# Design review: a nanobody against a DNA-formamidopyrimidine glycosylase family protein

The surface covered by this nanobody was a largely hydrophobic stretch of β-strands, with charged residues and neighbouring loops, on a DNA-formamidopyrimidine glycosylase family protein from Acetobacteraceae. All structures and binding outcomes here were computed, and none came from an experiment.

Target sequence: MPELPEVETVMRGMRVHLEGHTISHASTHHTGLRWPFPPGLAKALSGRRVGGFARRGKYILITLSGGMVALLHLGMSGRIVLSRPDADEPVAPPARPAHLVIETRAGARCGLVDPRRFGMVDLV

Starting nanobody (VHH, 115 residues): QVQLVESGGGLVQAGGSLRLSCAASGFTSEPVLLAWYRQAPGKEREWVAAIVPVLGETKYADSVKGRFTISRDNAKNTVYLQMNSLKPEDTAVYYCYVIDDGRYWGQGTQVTVSA

Modelled complex:
Amino acid sequence: MPELPEVETVMRGMRVHLEGHTISHASTHHTGLRWPFPPGLAKALSGRRVGGFARRGKYILITLSGGMVALLHLGMSGRIVLSRPDADEPVAPPARPAHLVIETRAGARCGLVDPRRFGMVDLV
Amino acid sequence: QVQLVESGGGLVQAGGSLRLSCAASGFTSEPVLLAWYRQAPGKEREWVAAIVPVLGETKYADSVKGRFTISRDNAKNTVYLQMNSLKPEDTAVYYCYVIDDGRYWGQGTQVTVSA
Repeated sequence: MPELPEVETVMRGMRVHLEGHTISHASTHHTGLRWPFPPGLAKALSGRRVGGFARRGKYILITLSGGMVALLHLGMSGRIVLSRPDADEPVAPPARPAHLVIETRAGARCGLVDPRRFGMVDLV
Repeated sequence: QVQLVESGGGLVQAGGSLRLSCAASGFTSEPVLLAWYRQAPGKEREWVAAIVPVLGETKYADSVKGRFTISRDNAKNTVYLQMNSLKPEDTAVYYCYVIDDGRYWGQGTQVTVSA
């Protein structure tokens, strides 16, 4: 179960891979987690520049171009899987499908894997 | 338990104004998000406006920017949506939405804007 220090560490890792980058592609698997994903989530994320990150409790807030904010809660089982486009071999997908995938134009990939689906994604 | 009760909806002519209120109770901490959503008949619920306390920001959907203002009165535990220059396409049920430790919705209040 992610505790506050773990959420902070996850947010910092996401920042390293995503901040300042433009999302080239986003996709979802299943209709949601604890609740449905916001309608059109993948389309709304595509093309947006990631501006920054903030944390409030166990919520990660991601600022996006156009004044959008994504809210992310990992729940009990959620994990963020990050990969970079550099010297590594092409990264195989996780054994379980990520429920939300974000790829940047620079080739970084961020996947939310939440097997119990107790997390949350929202977009405002 | 957090409870949210909207009020202030009604029928108004295009160009008019309404002020929605959302009385909140049962909060134990500073909210992560305070927002208004709306749902027109046959459409999915859509975000309208938000206060994001940790960022010190208010945010608005493009369709309402410049016409609507979200605000809060902490002493009354109330969130407001001031809606000006209303258009028929603003007709919807408006929902108060709050995230603190959990995710909470109000019951909704109807806004109808006649031509």

Residues are numbered sequentially along each chain, without an antibody numbering scheme. Each round altered the best binder so far, called the reference, and was compared with it.

## Round 1: V32L

V32L lengthened a CDR1 valine that rested against the target's Arg56 and Tyr59. The variant was predicted to bind far worse and was dropped. It could not be placed reliably on the target, so crowding by the larger leucine was only a possible explanation.

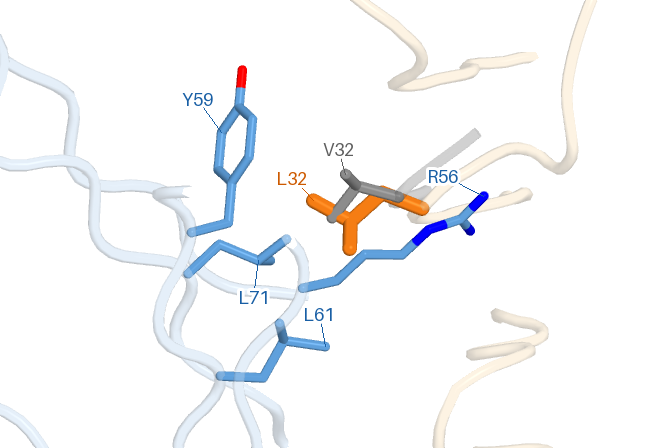
V32L near target Arg56, Tyr59, Leu61 and Leu71, with the old side chain in gray, the new one in orange and target residues in blue. Here and below, any dashes link polar atoms that lie close in one sampled model; the text follows the consensus of the predictions, so the two can differ.

## Round 2: L55M

In CDR2, L55M replaced a leucine lying against target Thr63 and Val69. The substitution was predicted to be harmful, and leucine stayed. No dependable binding geometry emerged. Methionine is also hydrophobic but is more flexible, which suggested that leucine's branched shape mattered.

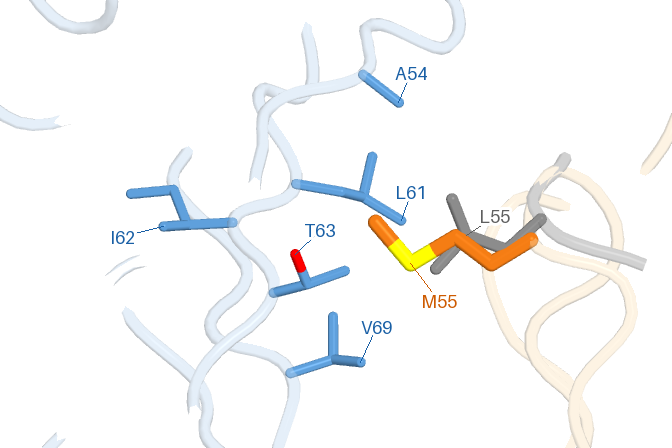
L55M with target Ala54, Leu61, Thr63 and Val69.

## Round 3: G102F/R103Y

G102F/R103Y put two aromatic rings into CDR3, where Gly102 had grazed target Tyr59 and Arg103 had leaned on target Trp35. Predicted binding was much weaker, and the pair was discarded. The modelled complex was uncertain. Added bulk or the loss of glycine's backbone freedom may have disturbed the loop, but neither substitution could be blamed alone.

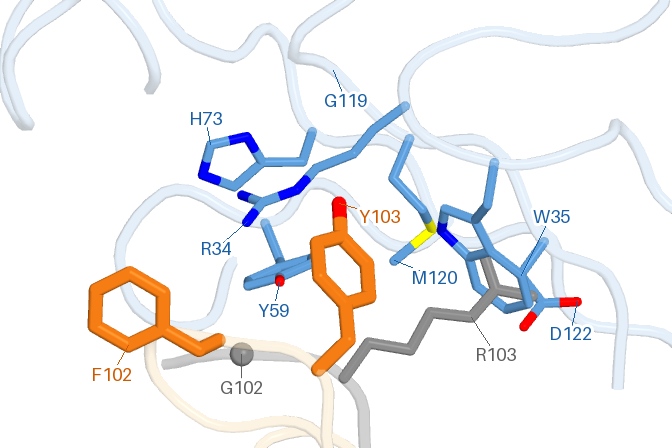
G102F/R103Y among target Arg34, Trp35, Tyr59, Met120 and Asp122.

## Round 4: K59Y

K59Y exchanged a CDR2 lysine, in contact with target Val69, for tyrosine. This design was predicted to bind more weakly and was not kept. Its position on the target was unresolved, though a rigid ring may have been harder to accommodate than lysine's flexible chain.

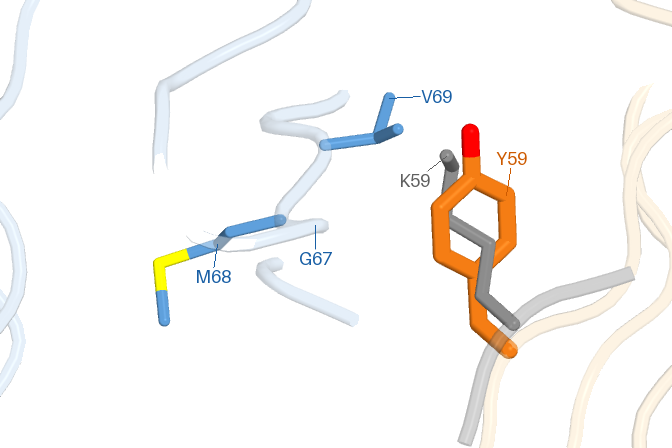
K59Y beside target Gly67, Met68 and Val69.

## Round 5: A50M

A50M enlarged a CDR2 alanine that sat against Val124, the last residue of the target sequence. The change was predicted to be very harmful, so alanine remained. There was no trustworthy model of the new contacts. Since a methyl group already reached the valine, methionine probably lacked room.

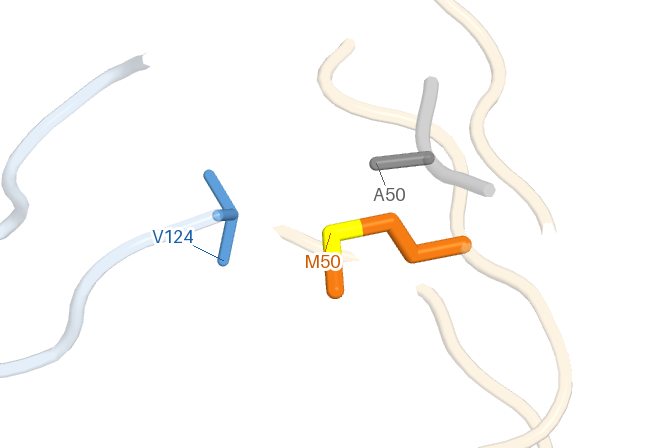
A50M next to target Val124.

## Round 6: L55D

L55D placed a carboxylate where the binder's Leu55 met target Thr63 and Val69. The variant was predicted to bind far more weakly and was set aside. It had no well-defined placement. Aspartate would likely lose the hydrophobic contact and be costly to strip of water, consistent with a larger penalty than methionine's.

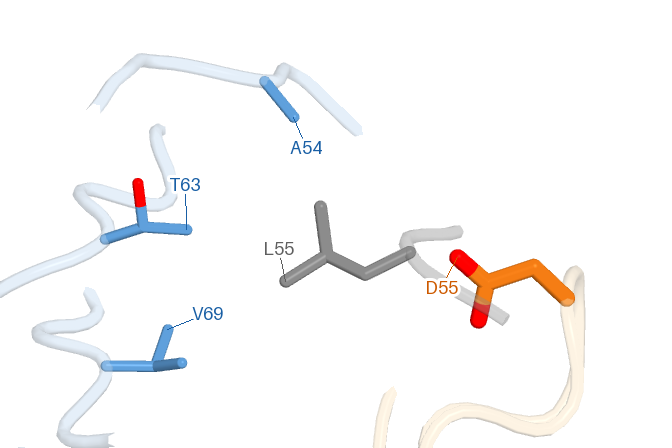
L55D laid onto the earlier design's pose, with target Ala54, Thr63 and Val69.

## Round 7: V52K/L55F

V52K/L55F changed two CDR2 residues: Val52, which only brushed target Leu61, and Leu55, which contacted target Thr63 and Val69. Together they were predicted to be strongly harmful, leaving the starting design as the reference. No reliable contacts could be read. A charge beside a hydrophobic patch, an oversized ring, or both could have been responsible.

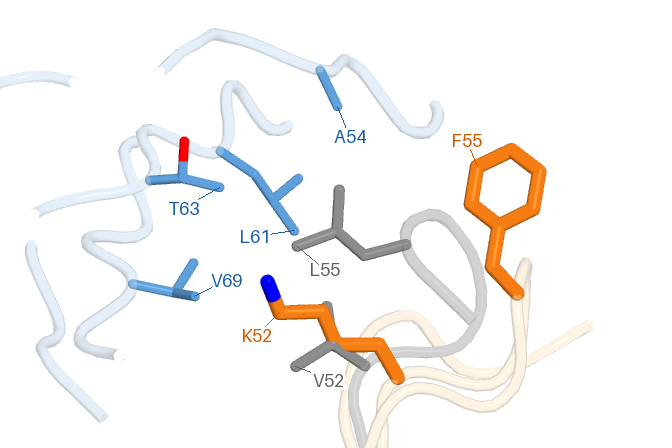
V52K/L55F overlaid on the earlier design's pose, with target Ala54, Leu61, Thr63 and Val69.

## Round 8: K59N

K59N put a short, neutral amide in place of the binder lysine that touched target Val69. The design was predicted to bind better and became the reference. Its Asn59 hydrogen-bonded to the backbone of target Gly67 and settled against target Val124. A compact polar side chain apparently matched this exposed backbone better than either lysine or tyrosine.

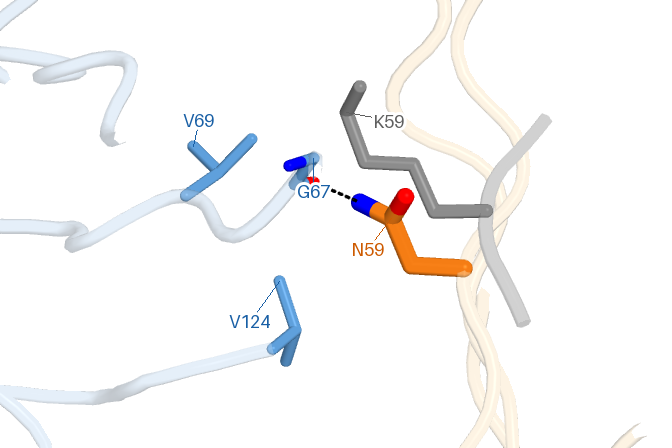
K59N with target Gly67, Val69 and Val124.

## Round 9: R103K

R103K kept the positive charge of a CDR3 arginine that now lay against target Trp35 and Met120. Binding was predicted to be worse, and arginine was retained. Lysine touched the same residues, so the contacts did not explain the loss.

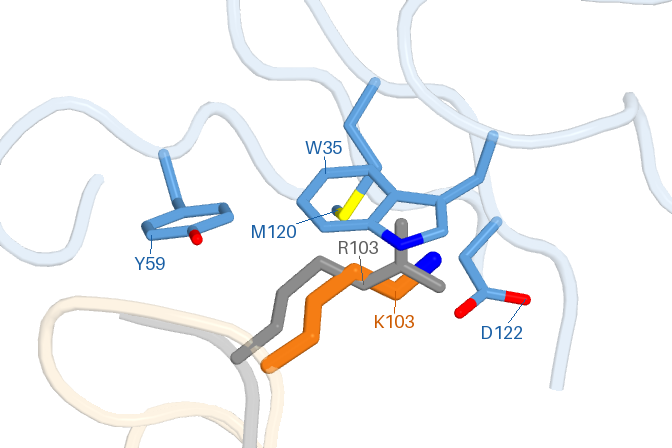
R103K near target Trp35, Tyr59, Met120 and Asp122.

## Round 10: I99P

I99P introduced proline at a CDR3 isoleucine nestled against target Tyr59 and Met120. It was predicted to be highly harmful and was not carried forward. The variant yielded no convincing complex. Proline has less reach and no backbone amide hydrogen, so it may have both removed packing and distorted CDR3.

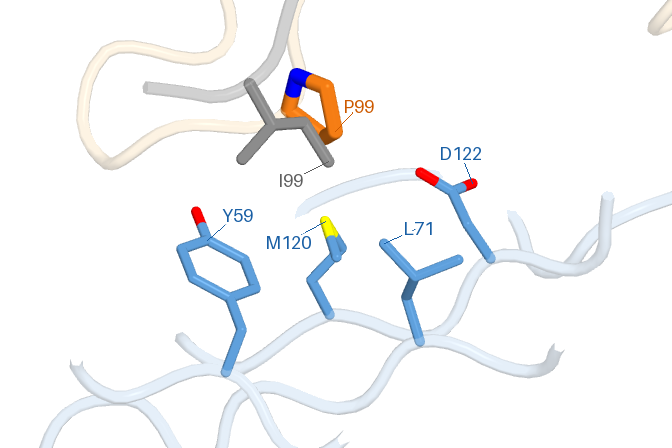
I99P laid onto the earlier design's pose, with target Tyr59, Leu71, Met120 and Asp122.

## Round 11: L33D

L33D swapped in an acid for the CDR1 leucine that contacted target Leu71 and Val124. The result was predicted to bind much worse, and the reference stood. Its binding mode was uncertain, but those nonpolar target side chains would presumably offer nothing to compensate a buried charge.

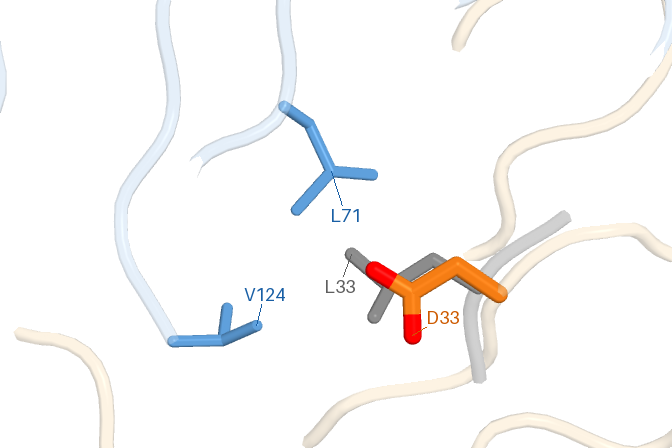
L33D superimposed on the earlier design's pose, with target Leu71 and Val124.

## Round 12: V52L

V52L extended a CDR2 valine that only skimmed target Leu61, Val69 and Val124. The variant was predicted to bind more tightly and took over as the reference, with K59N retained. Leucine made fuller contact with target Val69 and Val124, probably filling space that valine had left open. The same exchange had been unfavorable at binder position 32, where valine was already in firm contact.

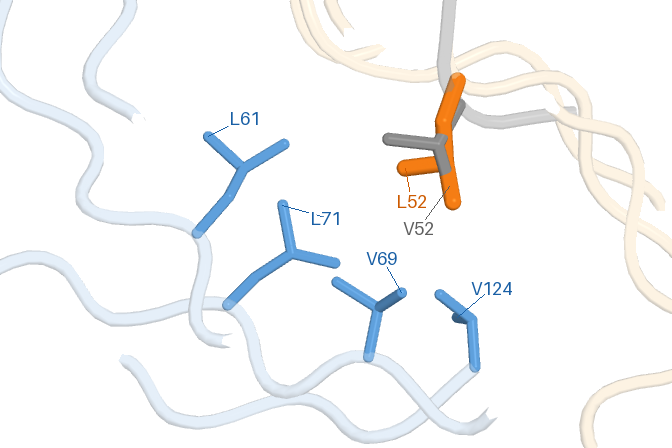
V52L facing target Leu61, Val69, Leu71 and Val124.

## Round 13: E30Q/R103Q

E30Q/R103Q neutralized two binder residues. Glu30 in CDR1 hydrogen-bonded through its backbone to target Arg56, while Arg103 touched target Trp35 and Met120, close to the like charge of target Arg34. The pair was predicted to be harmless, with no clear gain, and was not adopted.

The binder's Gln30 kept the backbone bond, and its Gln103 hydrogen-bonded to target Trp35 and Tyr59. Those bonds and reduced repulsion may have offset lost packing, although the two substitutions were not separated.

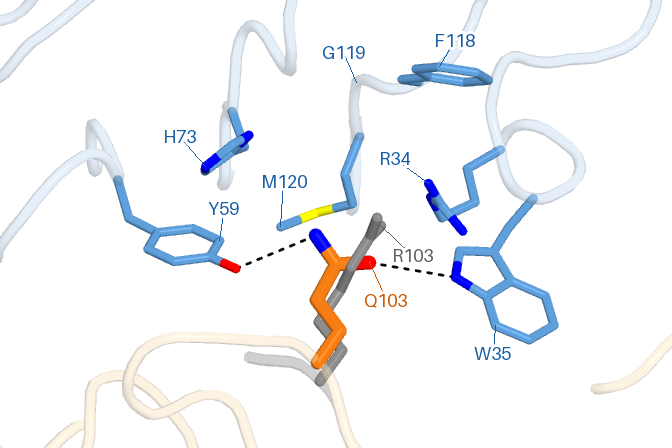
R103Q with target Arg34, Trp35, Tyr59 and Met120.

## Round 14: L33W

L33W set a bulky indole where the binder's Leu33 met target Leu71 and Val124. This variant was predicted to bind far more weakly and was rejected. Tryptophan kept those contacts and also reached target Leu61 and Val69, but a hydrogen bond that the reference made from binder Asn59 to the backbone of target Val124 disappeared. The ring may have pushed the neighbouring interface out of position. Together with L33D, this suggested a need for both hydrophobicity and moderate size.

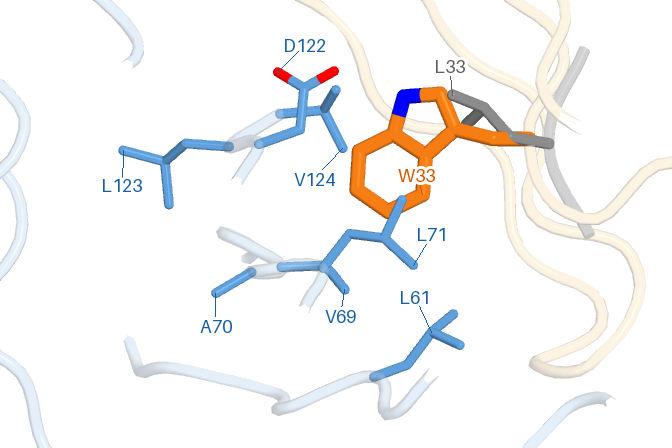
L33W among target Leu61, Val69, Leu71 and Val124.

## Round 15: R103T

R103T shortened the binder arginine that rested on target Trp35 and Met120 near target Arg34. Predicted binding was essentially unchanged, and the reference kept arginine. Threonine made only glancing contact with target Trp35 and Tyr59. Relief of charge repulsion may have balanced the lost packing, a benefit that lysine could not have offered in round 9.

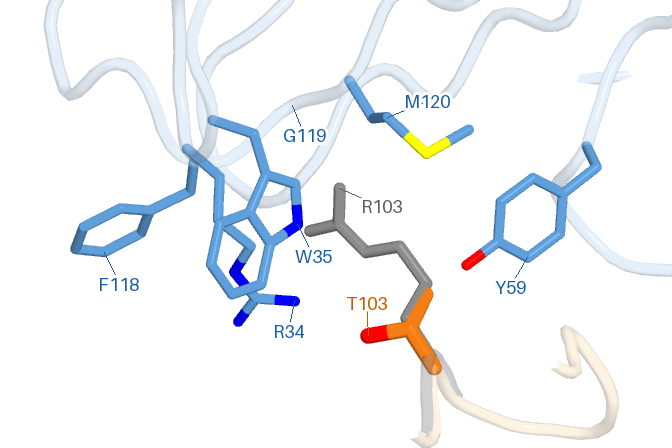
R103T near target Arg34, Trp35, Tyr59 and Met120.

## Round 16: E57Q/T58I

E57Q/T58I altered adjacent CDR2 residues, of which Glu57 lightly touched target Val69 and Thr58 had no persistent target contact. The pair was predicted to be helpful, and both entered the reference. The binder's Gln57 hydrogen-bonded to the backbone of target Gly67, while its Ile58 still made no lasting contact. An amide can donate a hydrogen bond where a carboxylate cannot, which offered a plausible reason, but an indirect contribution from isoleucine could not be excluded.

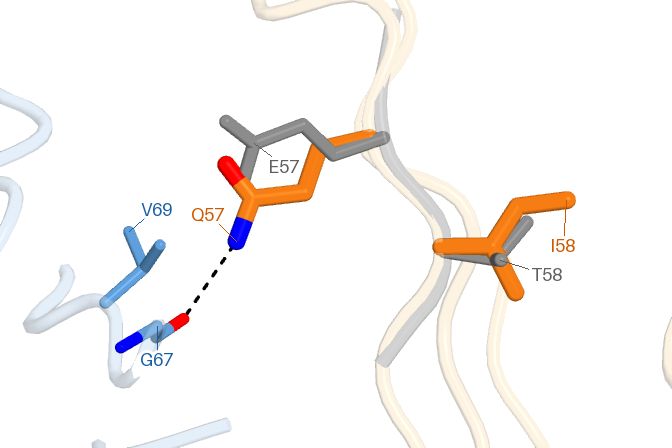
E57Q/T58I beside target Gly67 and Val69.

## Round 17: Y97N

Y97N removed a ring from CDR3. This tyrosine had hydrogen-bonded to target Asp122 in the starting design, but in the reference it merely grazed target Trp35. The variant was predicted to bind better and became the new reference. Asparagine had no consistent target contact itself, yet binder Arg103 gained a salt bridge with target Asp122. Removing the ring may have given the arginine access to that carboxylate.

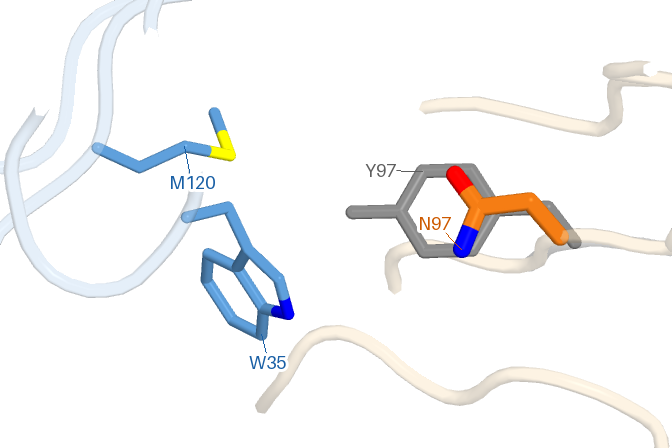
Y97N with target Trp35 and Met120.

## Round 18: D101S

D101S took the charge off a CDR3 aspartate at the fringe of target Tyr59. The substitution was predicted to be harmless but no improvement, and it was left out. Serine's contact with the tyrosine was just as slight, suggesting that this position contributed little.

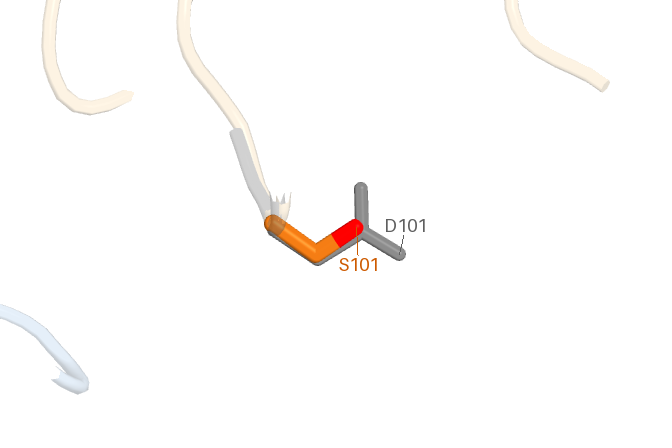
D101S, with no target residue close enough to be drawn.

## The final design

The best design came from round 17 and carried V52L/E57Q/T58I/K59N/Y97N. It was predicted to bind far better than the starting nanobody, and its interface was modelled with confidence.

Final sequence: QVQLVESGGGLVQAGGSLRLSCAASGFTSEPVLLAWYRQAPGKEREWVAAILPVLGQINYADSVKGRFTISRDNAKNTVYLQMNSLKPEDTAVYYCNVIDDGRYWGQGTQVTVSA

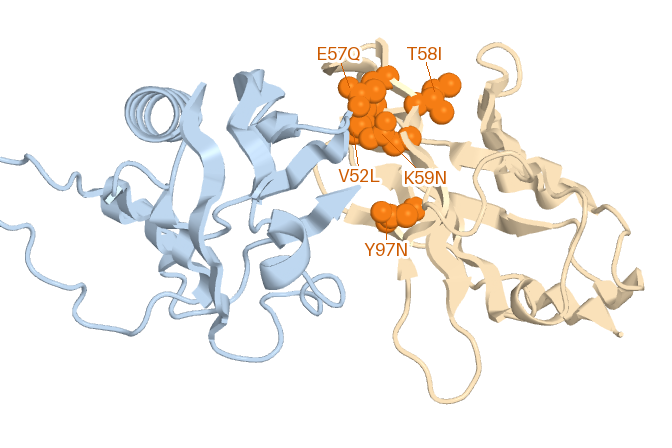
The whole final complex, with the target in pale blue, the binder in pale orange and the side chains that differ from the start as orange spheres.

## What this target wants from a binder

The predictions favored closely fitted aliphatic side chains over the target's strands. Binder Leu33, Ala50, Leu52 and Leu55 covered the patch formed by target Leu61, Thr63, Val69, Leu71 and Val124, while binder Val32 and Ile99 both met target Tyr59. Among these positions, extra size was predicted to help only at 52, where the original contact was marginal.

Beside that patch, the predictions favored neutral amides able to bond to target backbone: binder Asn59 to Gly67 and Val124, and binder Gln57, tested only together with Ile58, to Gly67. In CDR3 they preferred the smaller Asn97, with Arg103 paired to target Asp122. Before that salt bridge appeared, position 103 had tolerated threonine, and glutamine alongside E30Q, but not lysine.

The framework also took part, with binder Tyr37 bonding to target Asp122, Trp47 against target Val124 and Glu44 against target Pro39. Binder Ser29, Val54 and the backbone of Glu30 engaged target Arg56. The importance of these contacts went untested.

The predictions argued against acids at binder positions 33 and 55, added bulk at 32, 33 and 50, methionine at 55, tyrosine at 59 and proline at 99, as well as the pairs G102F/R103Y and V52K/L55F.